The target is a lipocalin-like domain-containing protein from Bacteroidota: MKKITTYIILLFFVFSCNDDDINNDQFLGTWSLINYQCCKFSPEIFSPERINYTFFPNFSLDVQITGELGNESLVPIQENGIYSYSLELNKITIDGREYDYSFEEDLLILMDNPEADGPIIIFTKN

Our starting design is an 83-residue minibinder: SLKEILEKLYEIQQNPPEDEEDEEEILEYQFMIRGLIYAAFSTKDEKEKQKIMKIKQDVQEEFVEFLEEVIEKNKERKAARNQ

The two are predicted to dock like this:
């Protein structure tokens, strides 16, 4: 009986259990985009429910914007509709654009190279 | 909290301060918080990350107090004009 084989199997499960599913549970539901901050432009600040992202389990994303955003807006999705998203360990790709993400209480924070003046986008959970 | 800050910034967007120094200080706080968001995200060591999150929380609380002062100034200014 080889105890070493048993320990290797147990270690393998411990190291791999957290990465074997692309878990979107934290994203699911409706989020309001409330802050977009990019580059050298003034931050855009929105009321809740003006710009809603709804993440579905099948990796589709519904974007609903109330009213017009104006020509100067830099938010990444400017039209209502269904988009796609995908997940990697600490990254979300939305409509072909990749972001680092983090969660803080009921906020979702997306970052695209903020150290190089890329955007930070903040959502609040509805 | 960061959410509270964003709510107050939205309110100020509807009624901006007349004081240029207040506008500059708002931008300085926003720049600081942006840096702290990225610093907390990019720090791998959990103990160091928690220190950065504490600093961020303290800066956010200070910013809330400042934003409340700006909003109060705006309310007093509007009340004086309406009388």

The site lies mostly on the target's strands, where Ile34, Leu107, Ile109, Ile120 and Ile122 offer a hydrophobic surface. The binder's first helix also reaches target Ile45 and Asp106, its second meets loops at target Pro43 and Pro114, and its third touches target Glu104.

Every structure and binding effect here is a computed prediction, presumably reasonable but not measured. Each mutant is built on, and compared with, the best design so far, which we call the template.

## Leu9 to Tyr

Binding-wise, the Leu9 to Tyr mutant is predicted to be impaired. Both side chains rest against target Ile45 from the first helix, so the ring finds no new partner. Elsewhere, binder Lys3 loses its hydrogen bond to target Thr124.

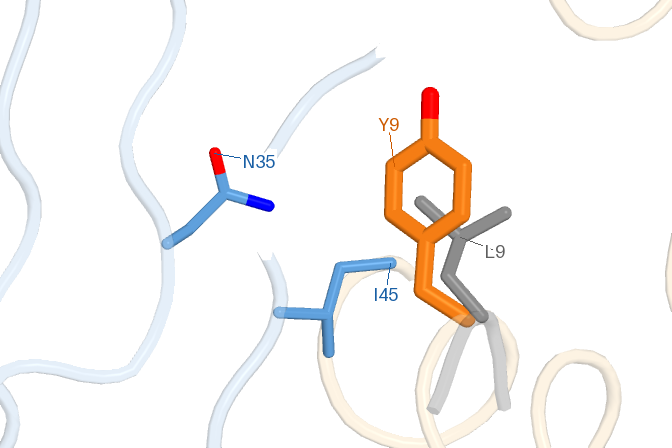
Leu9 to Tyr beside target Asn35 and Ile45, with the old side chain gray, the new one orange and target residues blue. Dashes in these pictures mark polar contacts in a single prediction; some don't hold up in repeat predictions, and the text doesn't count them.

## Leu6 to Ile

Leu6 to Ile gives higher predicted affinity than the template. Either isomer sits against target Ile34, Asn35 and Ile122, so the contacts don't explain the gain, though branching nearer the backbone may fit this patch better. We carry Ile6 forward.

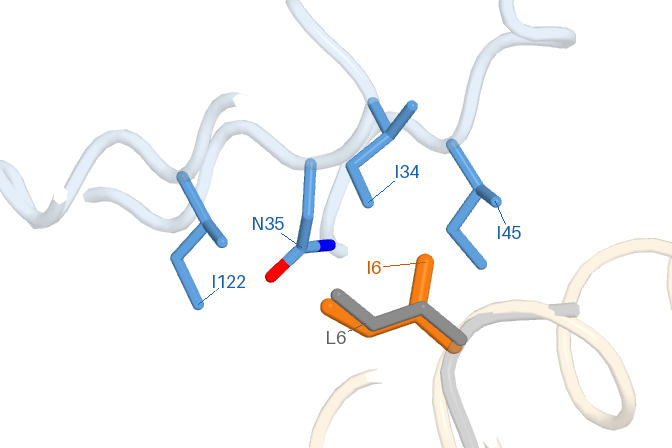
Leu6 to Ile among target Ile34, Asn35, Ile45 and Ile122.

## Positions 10, 31, 34 and 41

Combining Tyr10 to Phe, Phe31 to Arg, Arg34 to Tyr and Phe41 to Leu makes a much worse binder in the model. Tyr34 gives up arginine's hydrogen bonds to the target backbone and bonds to target Asn35 instead, while Leu41 loses target Met111. Phe10 keeps its partners, and Arg31 only grazes the target. We can't single out a culprit.

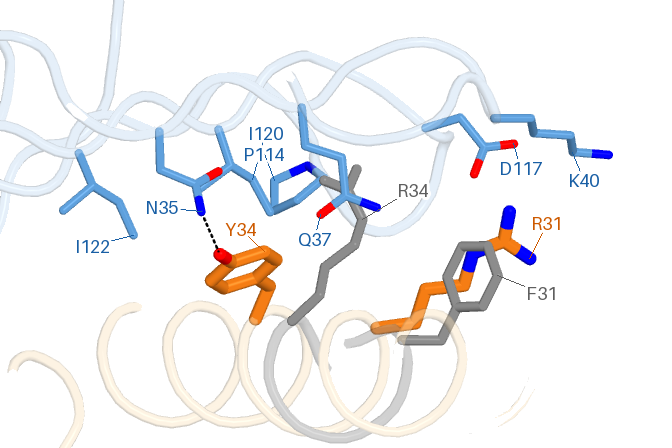
Arg34 to Tyr and Phe31 to Arg near target Asn35, Gln37, Lys40 and Ile120.

## Leu9 to Ile

The prediction places Leu9 to Ile below the template. Contact with target Ile45 survives, but binder Gln13, a turn along the helix, loses its hydrogen bond to that residue's backbone. The swap that helped at position 6 doesn't transfer.

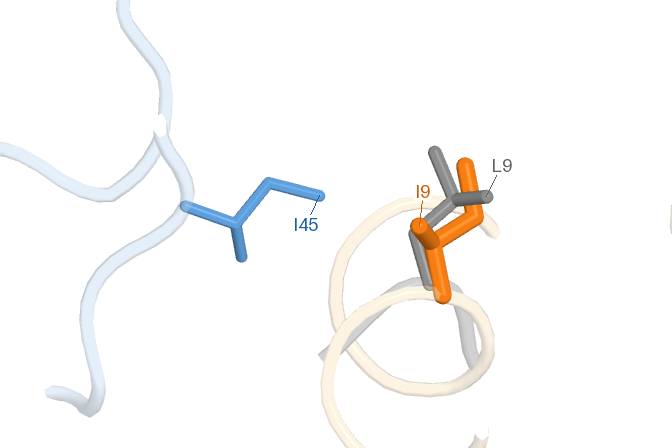
Leu9 to Ile beside target Ile45.

## Tyr10 to Thr

According to the model, Tyr10 to Thr sharply decreases binding. The tyrosine spreads across target Ile45, Phe46 and Ser47, whereas threonine just brushes the first two. It is probably too short to cover this stretch.

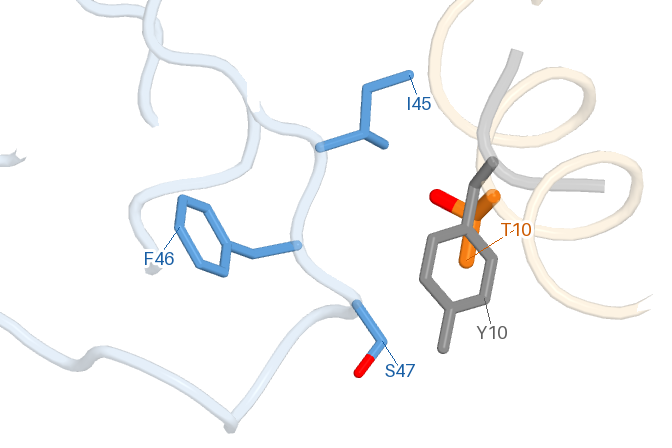
Tyr10 to Thr with target Ile45, Phe46 and Ser47.

## Arg34 to His

With Arg34 to His, in the second helix, the binder is expected to associate more readily than the template. Arginine hydrogen-bonds to the backbone of target Gln37, Pro114 and Gly118. Histidine instead bonds to target Asn35 and nestles against Gln37, Pro43 and Ile120. Binder Leu27, Phe31 and Ile37 also gain contacts, suggesting that the compact ring lets the helix settle better. His34 joins Ile6 in the template.

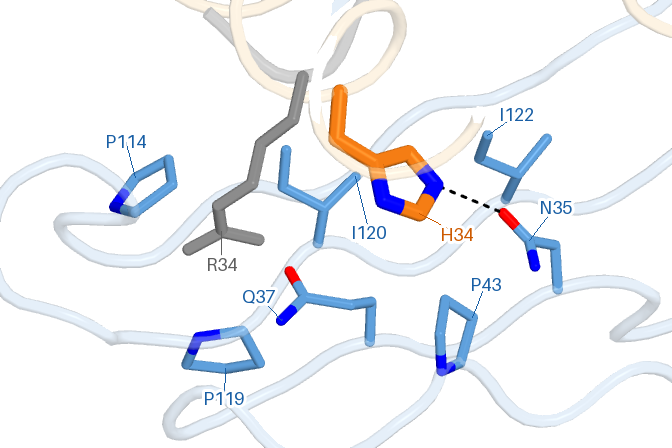
Arg34 to His amid target Asn35, Gln37, Pro43, Pro114 and Ile120.

## Positions 1, 2, 13 and 60

With Ser1 to Asn, Leu2 to Trp, Gln13 to Gly and Gln60 to Ser, predicted binding is badly impaired. Trp2 reaches target Ile122 while binder Ile6 loses it, perhaps through crowding. Gly13 forfeits the hydrogen bond to target Ile45 and may loosen the helix. Positions 1 and 60 lose only marginal contacts, but the effects can't be separated.

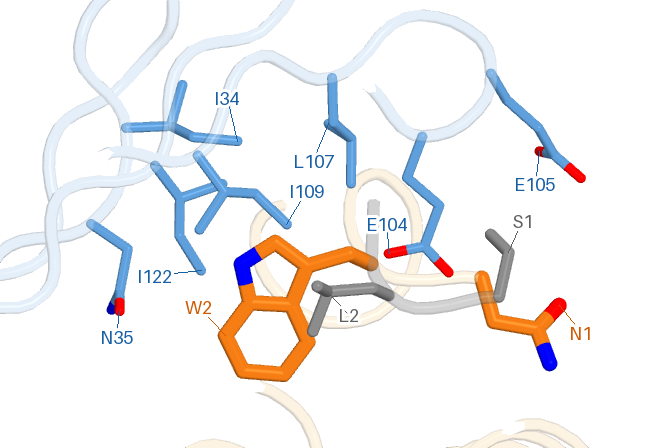
Leu2 to Trp and Ser1 to Asn near target Glu105, Leu107 and Ile122.

## Positions 1, 9, 13 and 30

Ser1 to Arg, Leu9 to Gln, Gln13 to Ala and Gln30 to Tyr together give far lower computed affinity. In the template, Leu9 and Gln13 hold target Ile45, and binder Gln30 meets target Pro43. The model can't place this mutant reliably, so we have no new contacts to interpret.

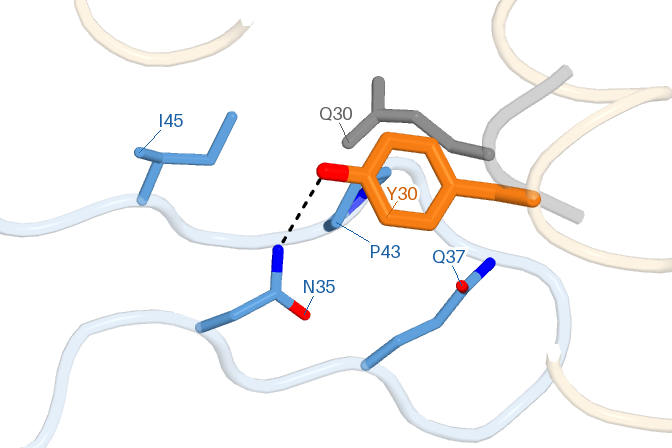
Gln30 to Tyr with target Asn35, Gln37, Pro43 and Ile45.

## Ile6 to Pro

Ile6 to Pro is predicted to make a much worse binder. Isoleucine lies against target Ile34, Asn35 and Ile122; with proline, no trustworthy arrangement emerges. Proline lacks the backbone hydrogen a helix needs, so it probably distorts the first helix.

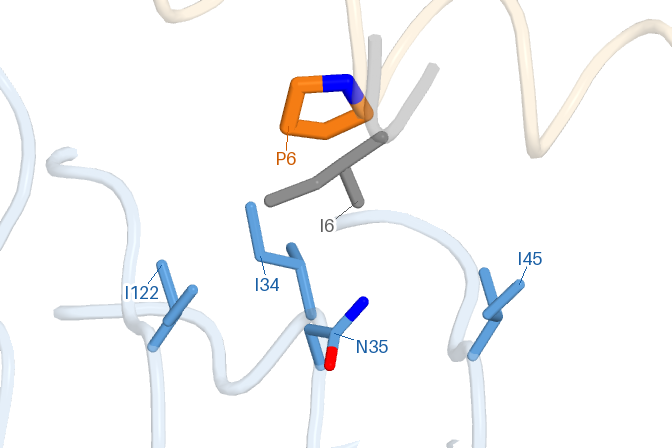
Ile6 to Pro with target Ile34, Asn35 and Ile122.

## Ile37 to Tyr

Modelling puts Ile37 to Tyr far below the template. Tyrosine keeps target Ile109, adds Ile120 and hydrogen-bonds to Glu104. But the binder shifts, losing its bond to target Thr124 and its contact with Ser42. The ring is probably too bulky for this spot on the second helix, despite its new partners.

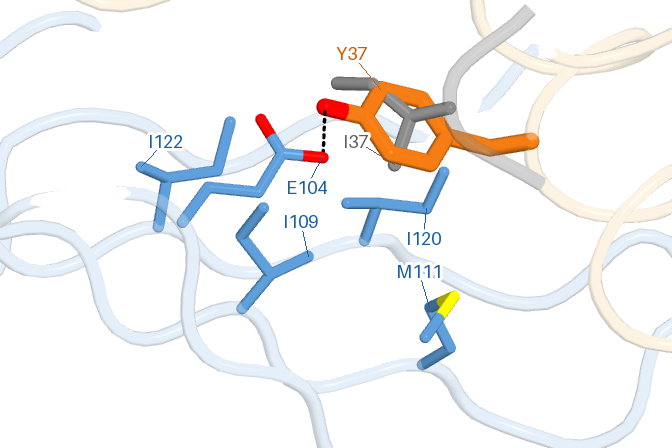
Ile37 to Tyr among target Glu104, Ile109 and Ile120.

## Lys3 to His

In the model, Lys3 to His leaves binding essentially unaffected. Lysine forms a salt bridge with target Asp106 and a hydrogen bond with Thr124. Histidine hydrogen-bonds to target Asp106 and lies against it, Leu107 and Thr124, apparently an even trade. The template stays as it is.

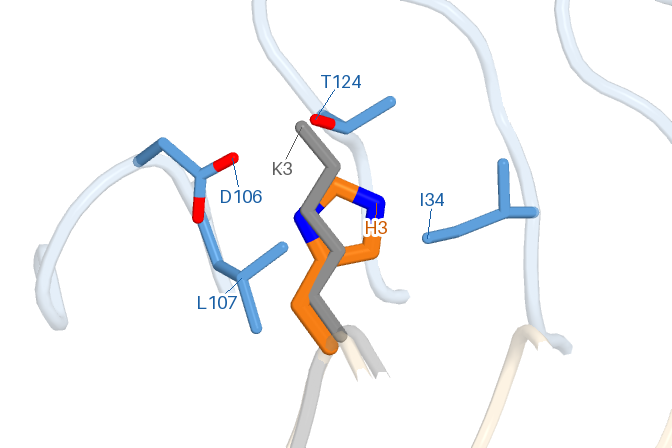
Lys3 to His beside target Asp106, Leu107 and Thr124.

## Ala80 to Lys

The Ala80 to Lys mutant is expected to associate about as readily as the template. This position, late in the third helix, makes no lasting target contact with either side chain. We keep alanine.

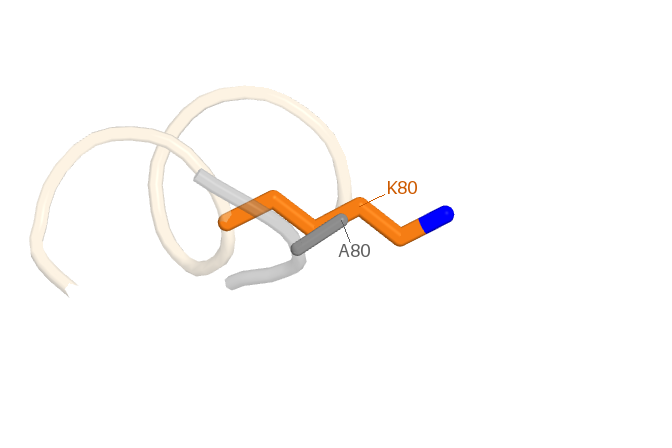
Ala80 to Lys, with no target residue near enough to draw.

## Leu27 to Ile

Leu27 to Ile impairs predicted binding. From the second helix, leucine leans on target loop residues Ser42 and Pro43, while isoleucine only skims Ser42. Branching farther from the backbone seems to help leucine reach the loop.

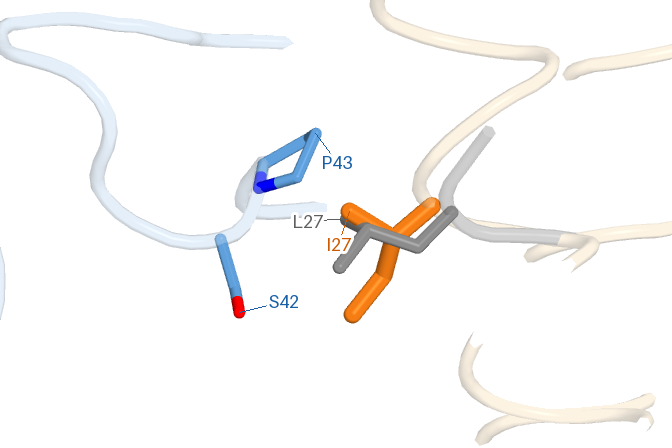
Leu27 to Ile beside target Ser42 and Pro43.

## Lys56 to Met

For Lys56 to Met, computed affinity is far lower than the template's. Lysine ties the third helix to target Glu104 through a salt bridge. Methionine, similar in length but neutral, makes no stable contact, which points to the charge as what matters.

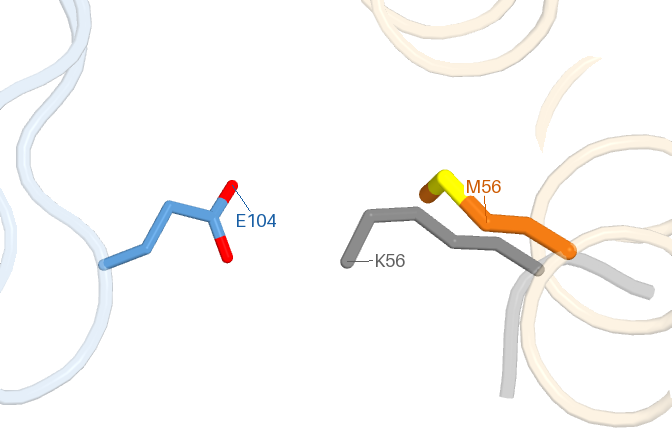
Lys56 to Met with target Glu104.

## Positions 3, 10, 27 and 41

Lys3 to Arg, Tyr10 to Ile, Leu27 to Ala and Phe41 to Tyr together yield a worse predicted binder. Arg3 preserves the salt bridge to target Asp106, and binder Tyr41 still meets target Asp100 and Met111. However, binder Ile10 leaves target Ile45 and Phe46, touching Ser47 and Pro48, and binder Ala27 scarcely reaches target Pro43. Lost packing is a plausible cause, though no substitution is isolated.

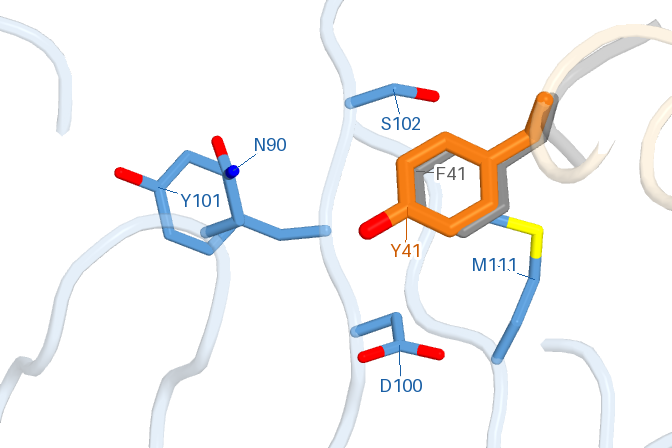
Phe41 to Tyr near target Asp100, Ser102 and Met111.

## Positions 3, 5, 31 and 34

According to the model, combining Lys3 to His, Ile5 to Ala, Phe31 to Lys and His34 to Lys increases binding. Lys34 gives up the hydrogen bond to target Asn35 but forms a salt bridge with target Asp117 and bonds to the backbone of Asp117 and Gly118. Binder Tyr38 also gains target Met111 and Asp117.

On the binder, His3 repeats the contacts it made alone, Ala5 stays off the interface, and Lys31 only grazes target Gln37, where phenylalanine rested. A positive charge suits the acidic loop, making Lys34 an attractive explanation, but the credit belongs to the group. All four are kept.

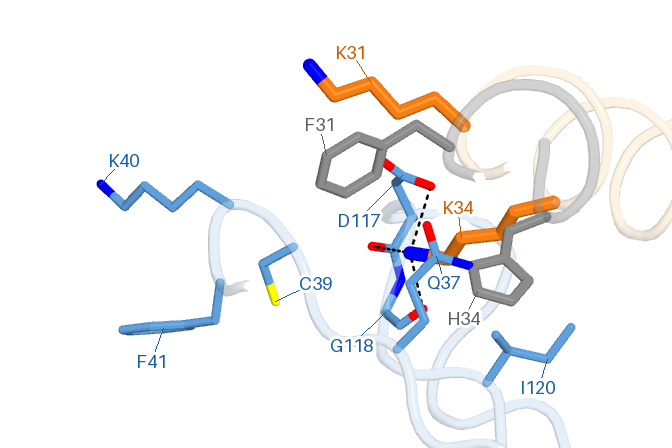
His34 to Lys and Phe31 to Lys near target Gln37, Asp117, Gly118 and Ile120.

## What this target wants

That last mutant is the best design overall: SLHEAIEKLYEIQQNPPEDEEDEEEILEYQKMIKGLIYAAFSTKDEKEKQKIMKIKQDVQEEFVEFLEEVIEKNKERKAARNQ

It carries Lys3 to His, Ile5 to Ala, Leu6 to Ile, Phe31 to Lys and Arg34 to Lys. Its interface is confidently modelled, and its predicted binding is far better than the starting design's.

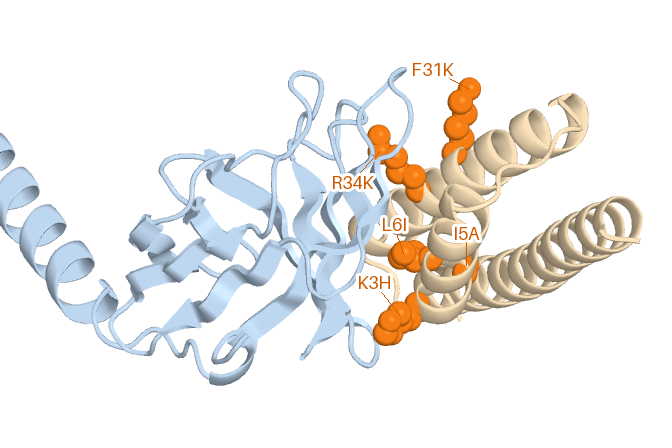
The final complex, with the target pale blue, the binder pale orange and side chains that differ from the start as orange spheres.

Along the binder's first helix, the predictions favor closely fitted hydrophobic side chains: isoleucine at 6 against target Ile34 and Ile122, and leucine at 9 and tyrosine at 10 against target Ile45, whose backbone also bonds to binder Gln13. Position 3 accepts lysine or histidine opposite target Asp106.

On the second helix, they favor leucine at 27 and isoleucine at 37, with binder Tyr38 and Phe41 covering target Met111 and Pro114. At 34, histidine improves on arginine, and the best combination has lysine facing target Asp117. On the third helix, they favor a positive charge at 56 for target Glu104.

They argue against proline at 6, a small residue at 10, a bulky ring at 9 or 37, and losing the charge at 56. Even leucine and isoleucine need choosing position by position.